# Shaping a minibinder against the RsbRD N-terminal domain

The target is a bacterial RsbT co-antagonist protein RsbRD N-terminal domain-containing protein, of which this sequence may be one domain: MSLITLLENEGEQIVAEAGDALGRSDLAHYKEAGQAVGQERLAELFRLTVAAVRDRNLAPIMDYMAQVADDRFHAGYAIREVQIAINVLEEAIWNHIVRNTPPDELAEALGLVGTVLGAAKDALARAYVSLAGKSKAPSLDLSALFEGRTSG

The starting design is a 65-residue helical minibinder: SLKEKILLIIQSFKSFAKKEGASDELIELIEEYLKMAEASDSGLAEILDRFMDAMKPWFYDYLNR

The predicted pose of the binder on its target:
């Protein structure tokens, strides 16, 4: 069974497992306020992950992560909340790959998915840093980070 | 066990990289991570994470072929 066929056949289960893991996280209180939006974003992230592997093109998932960063940053949410969602999705995908993929295909499957979601995490992080810089320039919090480096 | 799964994953990467014609330098890097994981009783998830990070440049090129 090819990686794409596996992801398409197992997609509903993968997204459900990720959603369940997200609901059990330290973010349980977000279940009432933004859980439906979180489920839609998990499903969209999954679809974009499959598309990135199929099309060998990272741009759509990276663009989506920048858009998510903008929306969540301006809603007052920390980057950790989005990172947890990506991590629970990756774990669900990993579990399905390890269970259903022959040993001689494991590296390709895990390597491609890991690279795609790594690029997504990088795009998210870059967007948050950029947003925080615009929002906090000049920021006292960033100044505190530099004080210890000059005292040695 | 977790150790057995991590060793299987790293070994699968070695086999895949050889099949795809990776350089001797990359194969030696994979073997170094395999030895590190075999010798360790703790921190195996961290070793796997660092290994996956080290493989990403090569997989990035593979994805763009």

The site is a largely helical, hydrophobic surface with the charged Arg56 and Glu108 alongside. The binder's first helix meets target Trp94 and the stretch from Pro103 to Gly111. Its third helix also reaches Trp94, Glu108 and Gly111, as well as Arg56, Leu58, Leu112 and Thr115.

All structures, and the effect of every change, are inferred from computational predictions rather than measured. Each step changes the binder and is compared with the parent sequence, the best design up to that point.

## Step 1

Here is what lysine 19 to asparagine, lysine 56 to glutamate, phenylalanine 59 to leucine and tyrosine 62 to aspartate do together: predicted affinity falls sharply. The variant has no reliable pose. In the parent, Phe59 rests on target Glu108 and Gly111, while Tyr62 hydrogen-bonds to target Glu108 and Arg56 and covers Leu112. Aspartate would put a negative charge beside that glutamate, a plausible but unisolated cause.

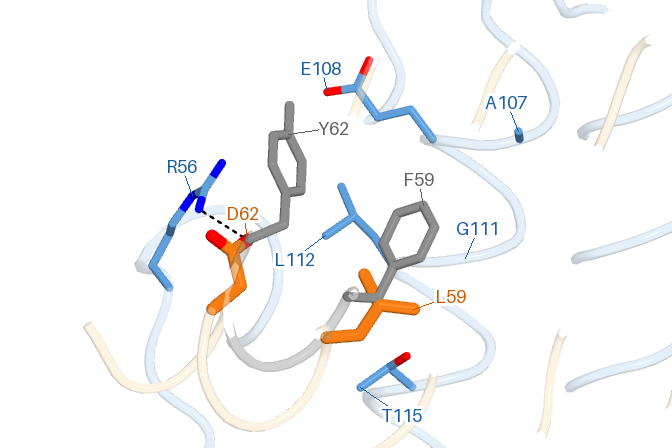
Phenylalanine 59 to leucine and tyrosine 62 to aspartate near target Arg56, Glu108 and Leu112, with old side chains gray, new ones orange and target residues blue. Only one of the repeated predictions is pictured each time, with dashes for its possible hydrogen bonds; the text goes by what most predictions agree on, which may be fewer bonds.

## Step 2

With isoleucine 9 to leucine, phenylalanine 13 to tryptophan, leucine 48 to serine and leucine 63 to tryptophan in place, the binder is predicted to underperform the parent sequence badly. No dependable complex emerges. The parent's Ile9 and Leu48 both lean on target Trp94, its Phe13 lies over target Gly111, and its Leu63 meets target Arg56, Leu58 and Leu112. Serine gives up hydrophobic surface, and either tryptophan may be too bulky.

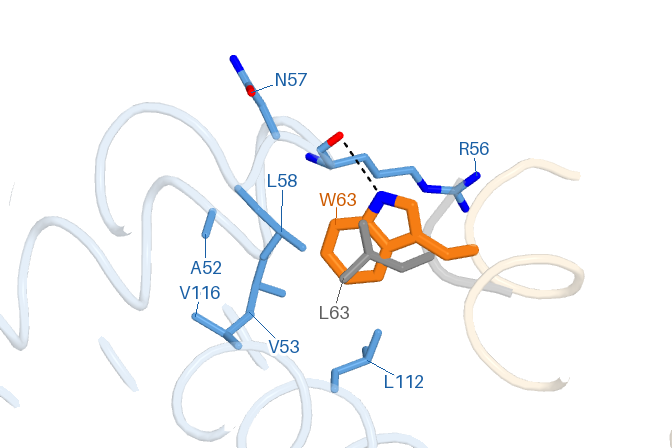
Leucine 63 to tryptophan among target Arg56, Leu58, Leu112 and Val116.

## Step 3

Computationally, the binder carrying phenylalanine 13 to methionine, lysine 56 to glutamate, phenylalanine 59 to leucine and tyrosine 62 to leucine binds less favorably than the parent sequence. Met13 keeps target Ala107 but loses Leu110 and Gly111. Leu59 trades target Glu108 for Thr115, and Leu62 rests against target Arg56 without the tyrosine's hydrogen bonds. Gains elsewhere, including a salt bridge from binder Glu20 to target Arg56, apparently fail to compensate.

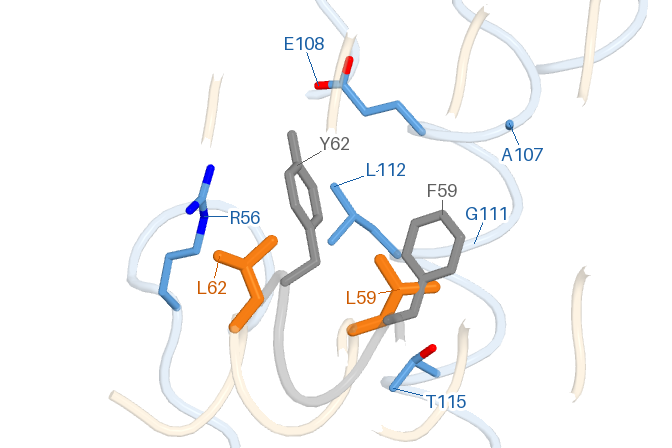
Phenylalanine 59 to leucine and tyrosine 62 to leucine beside target Arg56, Glu108, Gly111 and Thr115.

## Step 4

The change here is lysine 5 to leucine, and predicted binding worsens greatly. Lys5 has no stable contact with the target, and Leu5 only grazes target Pro103. Farther away, binder Leu48 leaves target Trp94 and binder Tyr62 loses both its hydrogen bond and its packing with target Glu108, though some new contacts form near target Arg56 and Leu112. The distant losses may matter, but the local contacts do not explain so large a drop.

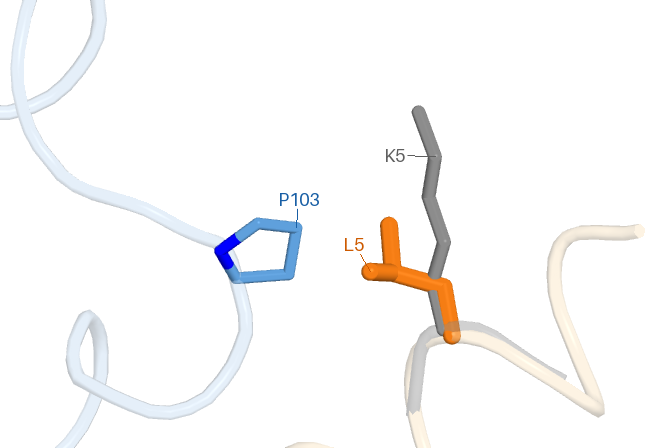
Lysine 5 to leucine near target Pro103, with the old binder laid onto the new pose.

## Step 5

Following leucine 8 to alanine, phenylalanine 13 to tyrosine, leucine 48 to isoleucine and asparagine 64 to aspartate, predicted binding is much reduced. The binder's placement becomes uncertain. Alanine probably cannot reach target Leu106 as Leu8 does. Tyrosine adds a hydroxyl where Phe13 meets the nonpolar target Ala107, Leu110 and Gly111, which may leave it without a partner. Neither change is tested alone.

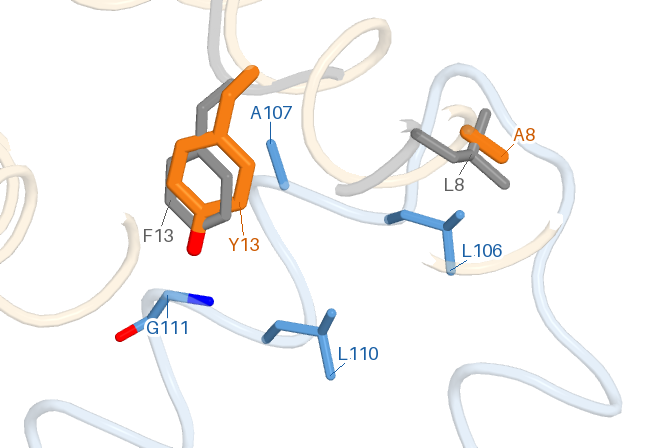
Phenylalanine 13 to tyrosine and leucine 8 to alanine against target Leu106, Ala107, Leu110 and Gly111.

## Step 6

The model suggests that isoleucine 9 to phenylalanine, phenylalanine 59 to histidine, tyrosine 60 to valine and leucine 63 to valine leave affinity far lower than before. It finds no convincing arrangement of the pair. The parent's Tyr60 and Leu63 both cover target Leu58, and valines are shorter and less suited to a helix. Histidine also brings polarity to the patch at target Gly111, while phenylalanine may crowd target Trp94.

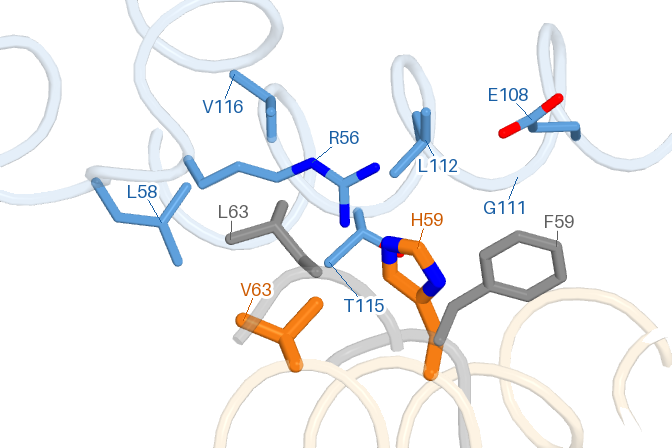
Leucine 63 to valine and phenylalanine 59 to histidine near target Leu58, Gly111 and Leu112, with the variant laid onto the parent's pose.

## Step 7

Here is the effect of phenylalanine 16 to methionine with phenylalanine 59 to serine: expected affinity drops steeply. No trustworthy pose is available to inspect. The parent's rings flank target Glu108, with Phe16 also on target Ala107 and Phe59 on target Gly111. Glycine leaves a hollow on a helix that a partner's side chain can fill, and serine is probably too small and polar for that role.

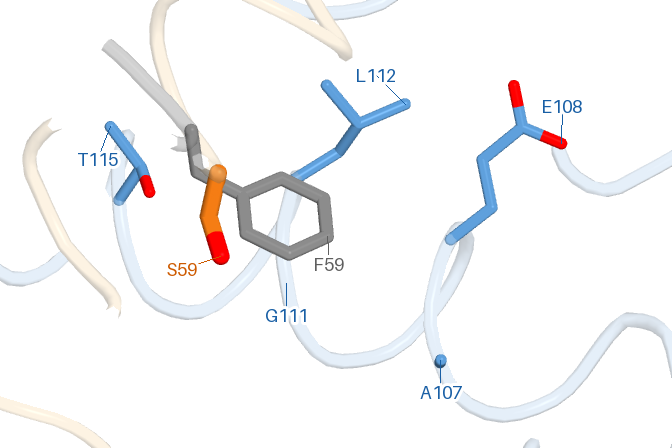
Phenylalanine 59 to serine by target Glu108 and Gly111, with the variant laid onto the parent's pose.

## Step 8

With leucine 2 to methionine and asparagine 64 to glutamine in place, the binder outperforms the parent sequence in the prediction. Position 2 makes no lasting target contact before or after, and Gln64 gives up the asparagine's faint touch on target Arg56. Binder Phe59 gains packing on target Leu112. Glutamine generally suits a helix better than asparagine, so the benefit may be indirect. Both changes are carried forward.

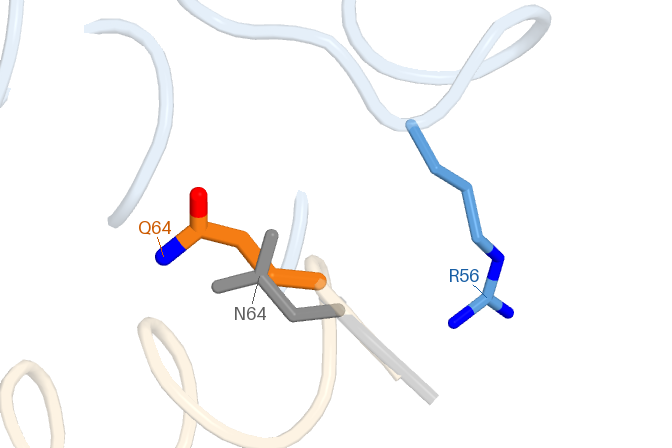
Asparagine 64 to glutamine near target Arg56.

## Step 9

Computationally, the binder carrying serine 12 to arginine, phenylalanine 13 to isoleucine, phenylalanine 16 to leucine and tyrosine 62 to arginine binds far less favorably than the parent sequence. Its position on the target is unresolved. Both of the first helix's rings over target Ala107 are gone, and a long arginine replaces a small residue close to target Pro103. Arg62 could in principle pair with target Glu108, but might also repel target Arg56.

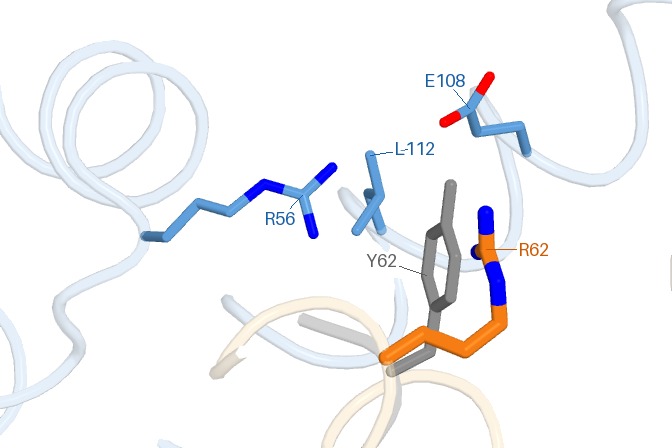
Tyrosine 62 to arginine near target Arg56, Glu108 and Leu112, with the variant laid onto the parent's pose.

## Step 10

This time the change is leucine 63 to phenylalanine, and modelled binding improves. The ring keeps the leucine's contacts with target Arg56, Leu58 and Leu112 and extends to Ala52, Thr115 and Val116. It appears to fill a hydrophobic pocket that leucine only partly occupies. The gain comes despite binder Phe59 leaving target Leu112, Tyr60 leaving target Thr115, and Tyr62 losing its backbone hydrogen bond to target Arg56. Phe63 joins the parent sequence.

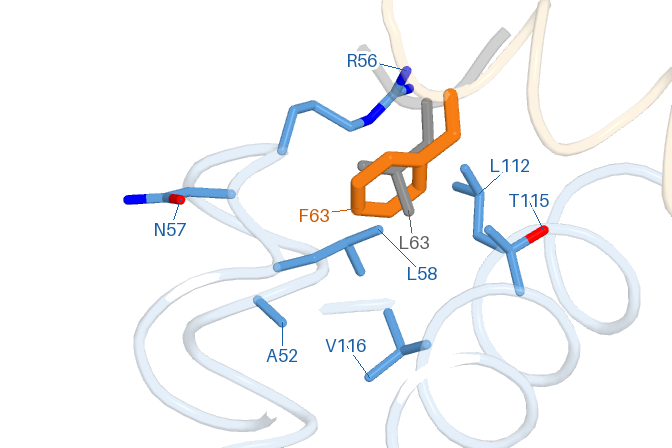
Leucine 63 to phenylalanine among target Ala52, Arg56, Leu58, Leu112, Thr115 and Val116.

## Step 11

Following methionine 52 to phenylalanine and phenylalanine 63 to tryptophan, computed binding is greatly weakened. Binder Phe52 keeps the methionine's contact with target Trp94 and adds Leu110. Trp63 retains most of the pocket contacts but loses target Ala52. Either larger side chain may fit awkwardly, although these modest differences do not account for the size of the loss.

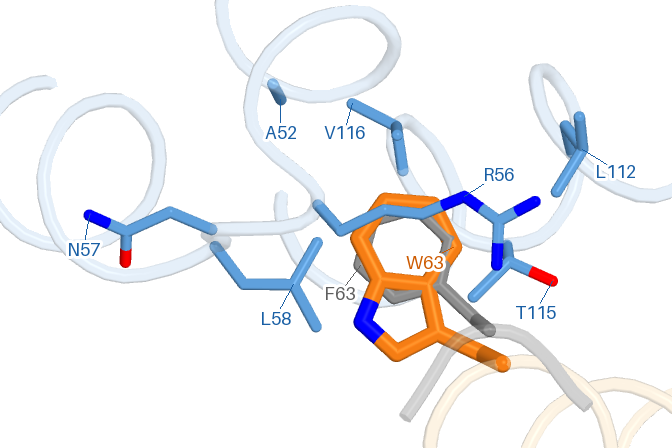
Phenylalanine 63 to tryptophan near target Ala52, Leu58, Leu112 and Val116.

## Step 12

The model suggests that leucine 7 to isoleucine leaves affinity about where it was. Neither side chain engages the target, which fits the result. A backbone hydrogen bond appears between binder Phe63 and target Arg56 without evident benefit, and the parent keeps Leu7.

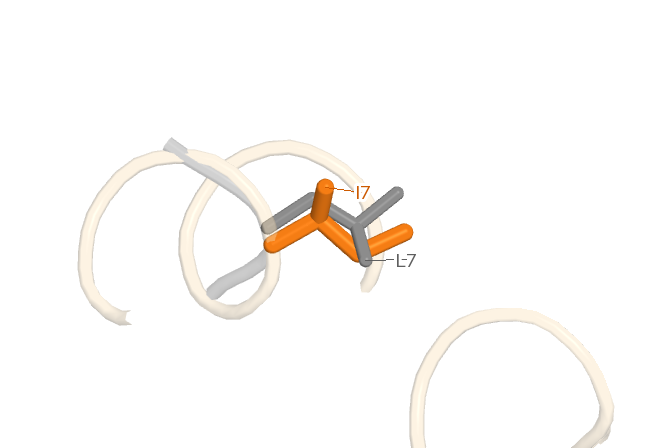
Leucine 7 to isoleucine, with no target residue close enough to be drawn.

## Step 13

Here is what lysine 5 to leucine, serine 12 to alanine, methionine 36 to glutamate and phenylalanine 59 to methionine do together: they raise predicted affinity. Leu5 packs against target Val98, which the lysine only brushes. Ala12 gives up the serine's hydrogen bonds to the target backbone at Pro103 and Ala107. Met59 stays on target Gly111 but leaves Glu108, and position 36 remains out of contact. Binder Phe63 gains a backbone hydrogen bond to target Arg56, while Leu8 slips off target Pro103 and Phe13 off target Leu110.

All four changes are carried forward, and none can take the credit alone. Leu5 fares badly in step 4, where it does not pack on target Val98, so its value seems to depend on the surrounding sequence.

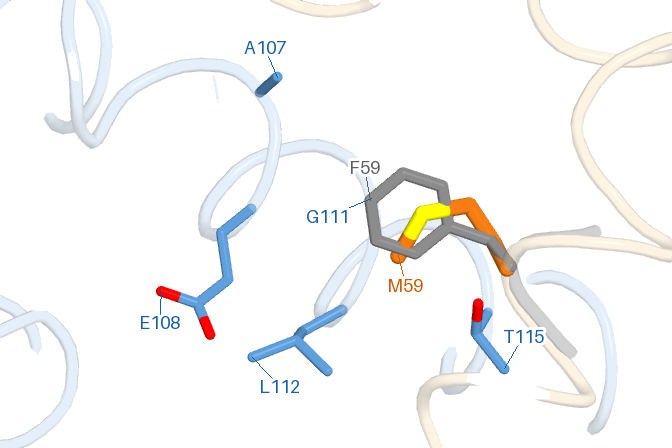
Phenylalanine 59 to methionine beside target Glu108, Gly111 and Leu112.

## Step 14

With alanine 12 to threonine, phenylalanine 16 to tryptophan, tyrosine 60 to phenylalanine and phenylalanine 63 to tyrosine in place, the binder is expected to fall well short of the parent sequence. No credible binding mode is found. Tyr63 would push a hydroxyl into the hydrophobic pocket by target Ala52 and Val116. Thr12 and Trp16 both add bulk near target Ala107, so crowding there is also possible.

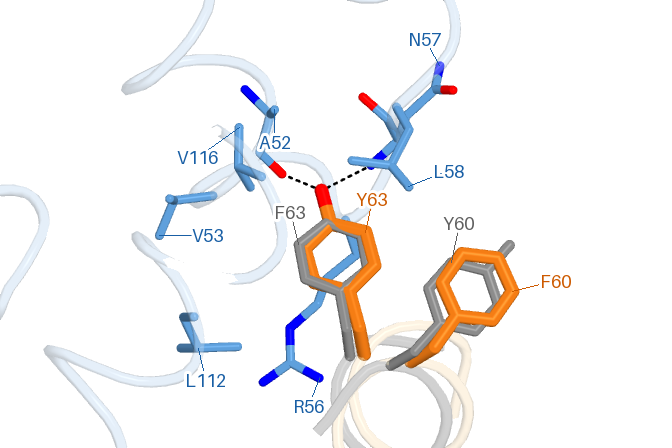
Phenylalanine 63 to tyrosine and tyrosine 60 to phenylalanine near target Ala52, Leu58, Leu112 and Val116.

## Step 15

Computationally, the binder carrying leucine 8 to valine, methionine 59 to serine, tyrosine 62 to phenylalanine and phenylalanine 63 to leucine compares very poorly with the parent sequence. It does not settle into a reliable pose. Leu63 reverses the change favored in step 10, and Phe62 lacks the hydroxyl for bonding to target Glu108. The shorter Val8 and Ser59 probably offer less to target Leu106 and Gly111, respectively.

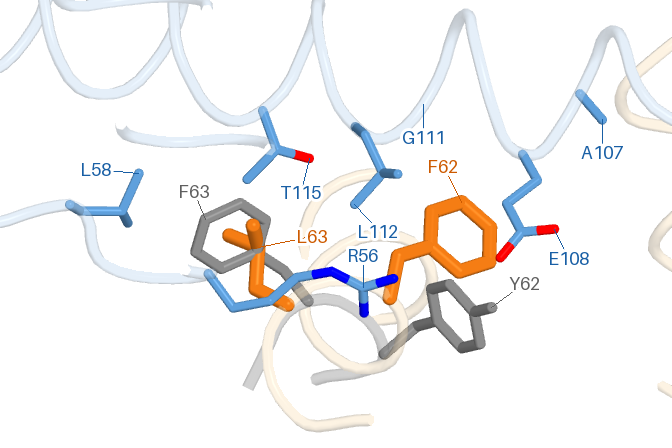
Phenylalanine 63 to leucine and tyrosine 62 to phenylalanine by target Arg56, Leu58, Glu108 and Leu112.

## Step 16

The changes here are leucine 8 to phenylalanine and phenylalanine 16 to asparagine, and predicted binding worsens markedly. The modelled complex is too uncertain to yield contacts. Asparagine removes the flat hydrophobic face that Phe16 presents to target Ala107 and Glu108, and a ring at position 8 may fit target Leu106 less well than leucine. Either could be responsible.

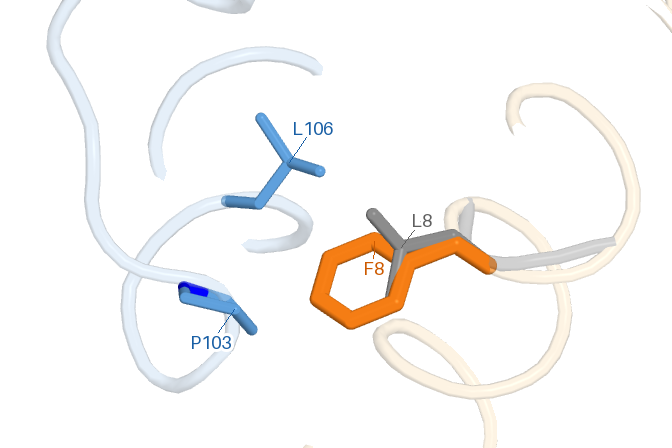
Leucine 8 to phenylalanine near target Pro103 and Leu106, with the variant laid onto the parent's pose.

## Step 17

Following tyrosine 60 to isoleucine, predicted binding is essentially unaltered. Tyr60 lies against target Leu58, whereas Ile60 only skims target Thr115. The tyrosine's contact seems dispensable, perhaps because binder Phe63 also covers Leu58. The parent sequence keeps Tyr60.

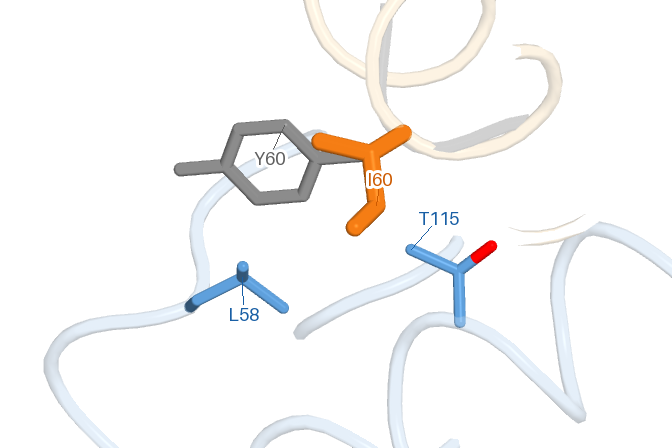
Tyrosine 60 to isoleucine near target Leu58 and Thr115.

## The resulting design

The best design overall comes from step 13: SMKELILLIIQAFKSFAKKEGASDELIELIEEYLKEAEASDSGLAEILDRFMDAMKPWMYDYFQR

It differs from the start by Met2, Leu5, Ala12, Glu36, Met59, Phe63 and Gln64. Its interface is modelled with confidence, and it is predicted to bind far better than the starting design.

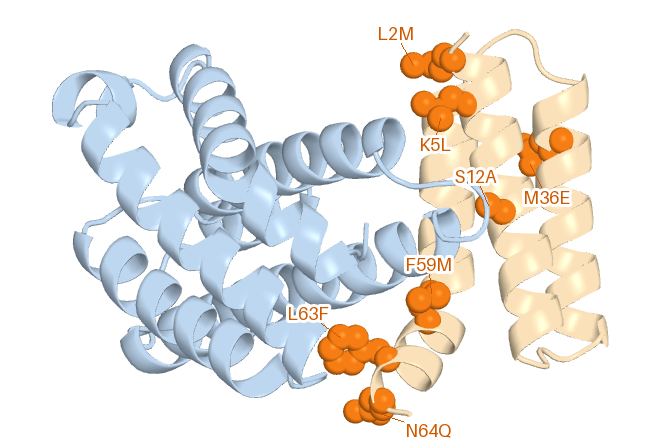
The whole final complex, with the target pale blue, the binder pale orange and side chains that differ from the start as orange spheres.

## What this target wants

The predictions favor a broad hydrophobic face across the binder's first and third helices. The clearest preference is phenylalanine at position 63, in the pocket formed by target Ala52, Arg56, Leu58, Leu112, Thr115 and Val116. Beside it, the favored designs keep Tyr62, which covers target Leu112 and hydrogen-bonds to Glu108, and phenylalanine or methionine at position 59, over target Gly111.

On the first helix, they keep Phe13 and Phe16 over target Ala107, Leu8 on target Leu106, Ile9 on target Leu110, and a small serine or alanine at position 12. Binder Leu48 and Met52 cover target Trp94. Leu5 can reach target Val98, but is favored only alongside other changes. Positions 7 and 60 each tolerate isoleucine.

The predictions disfavor variants with small or polar residues at positions 16, 48 or 59, tryptophan or tyrosine at 13 or 63, or any tested replacement of Tyr62. These warnings all come from combined changes, so they mark likely risks without proving that any single substitution is the cause.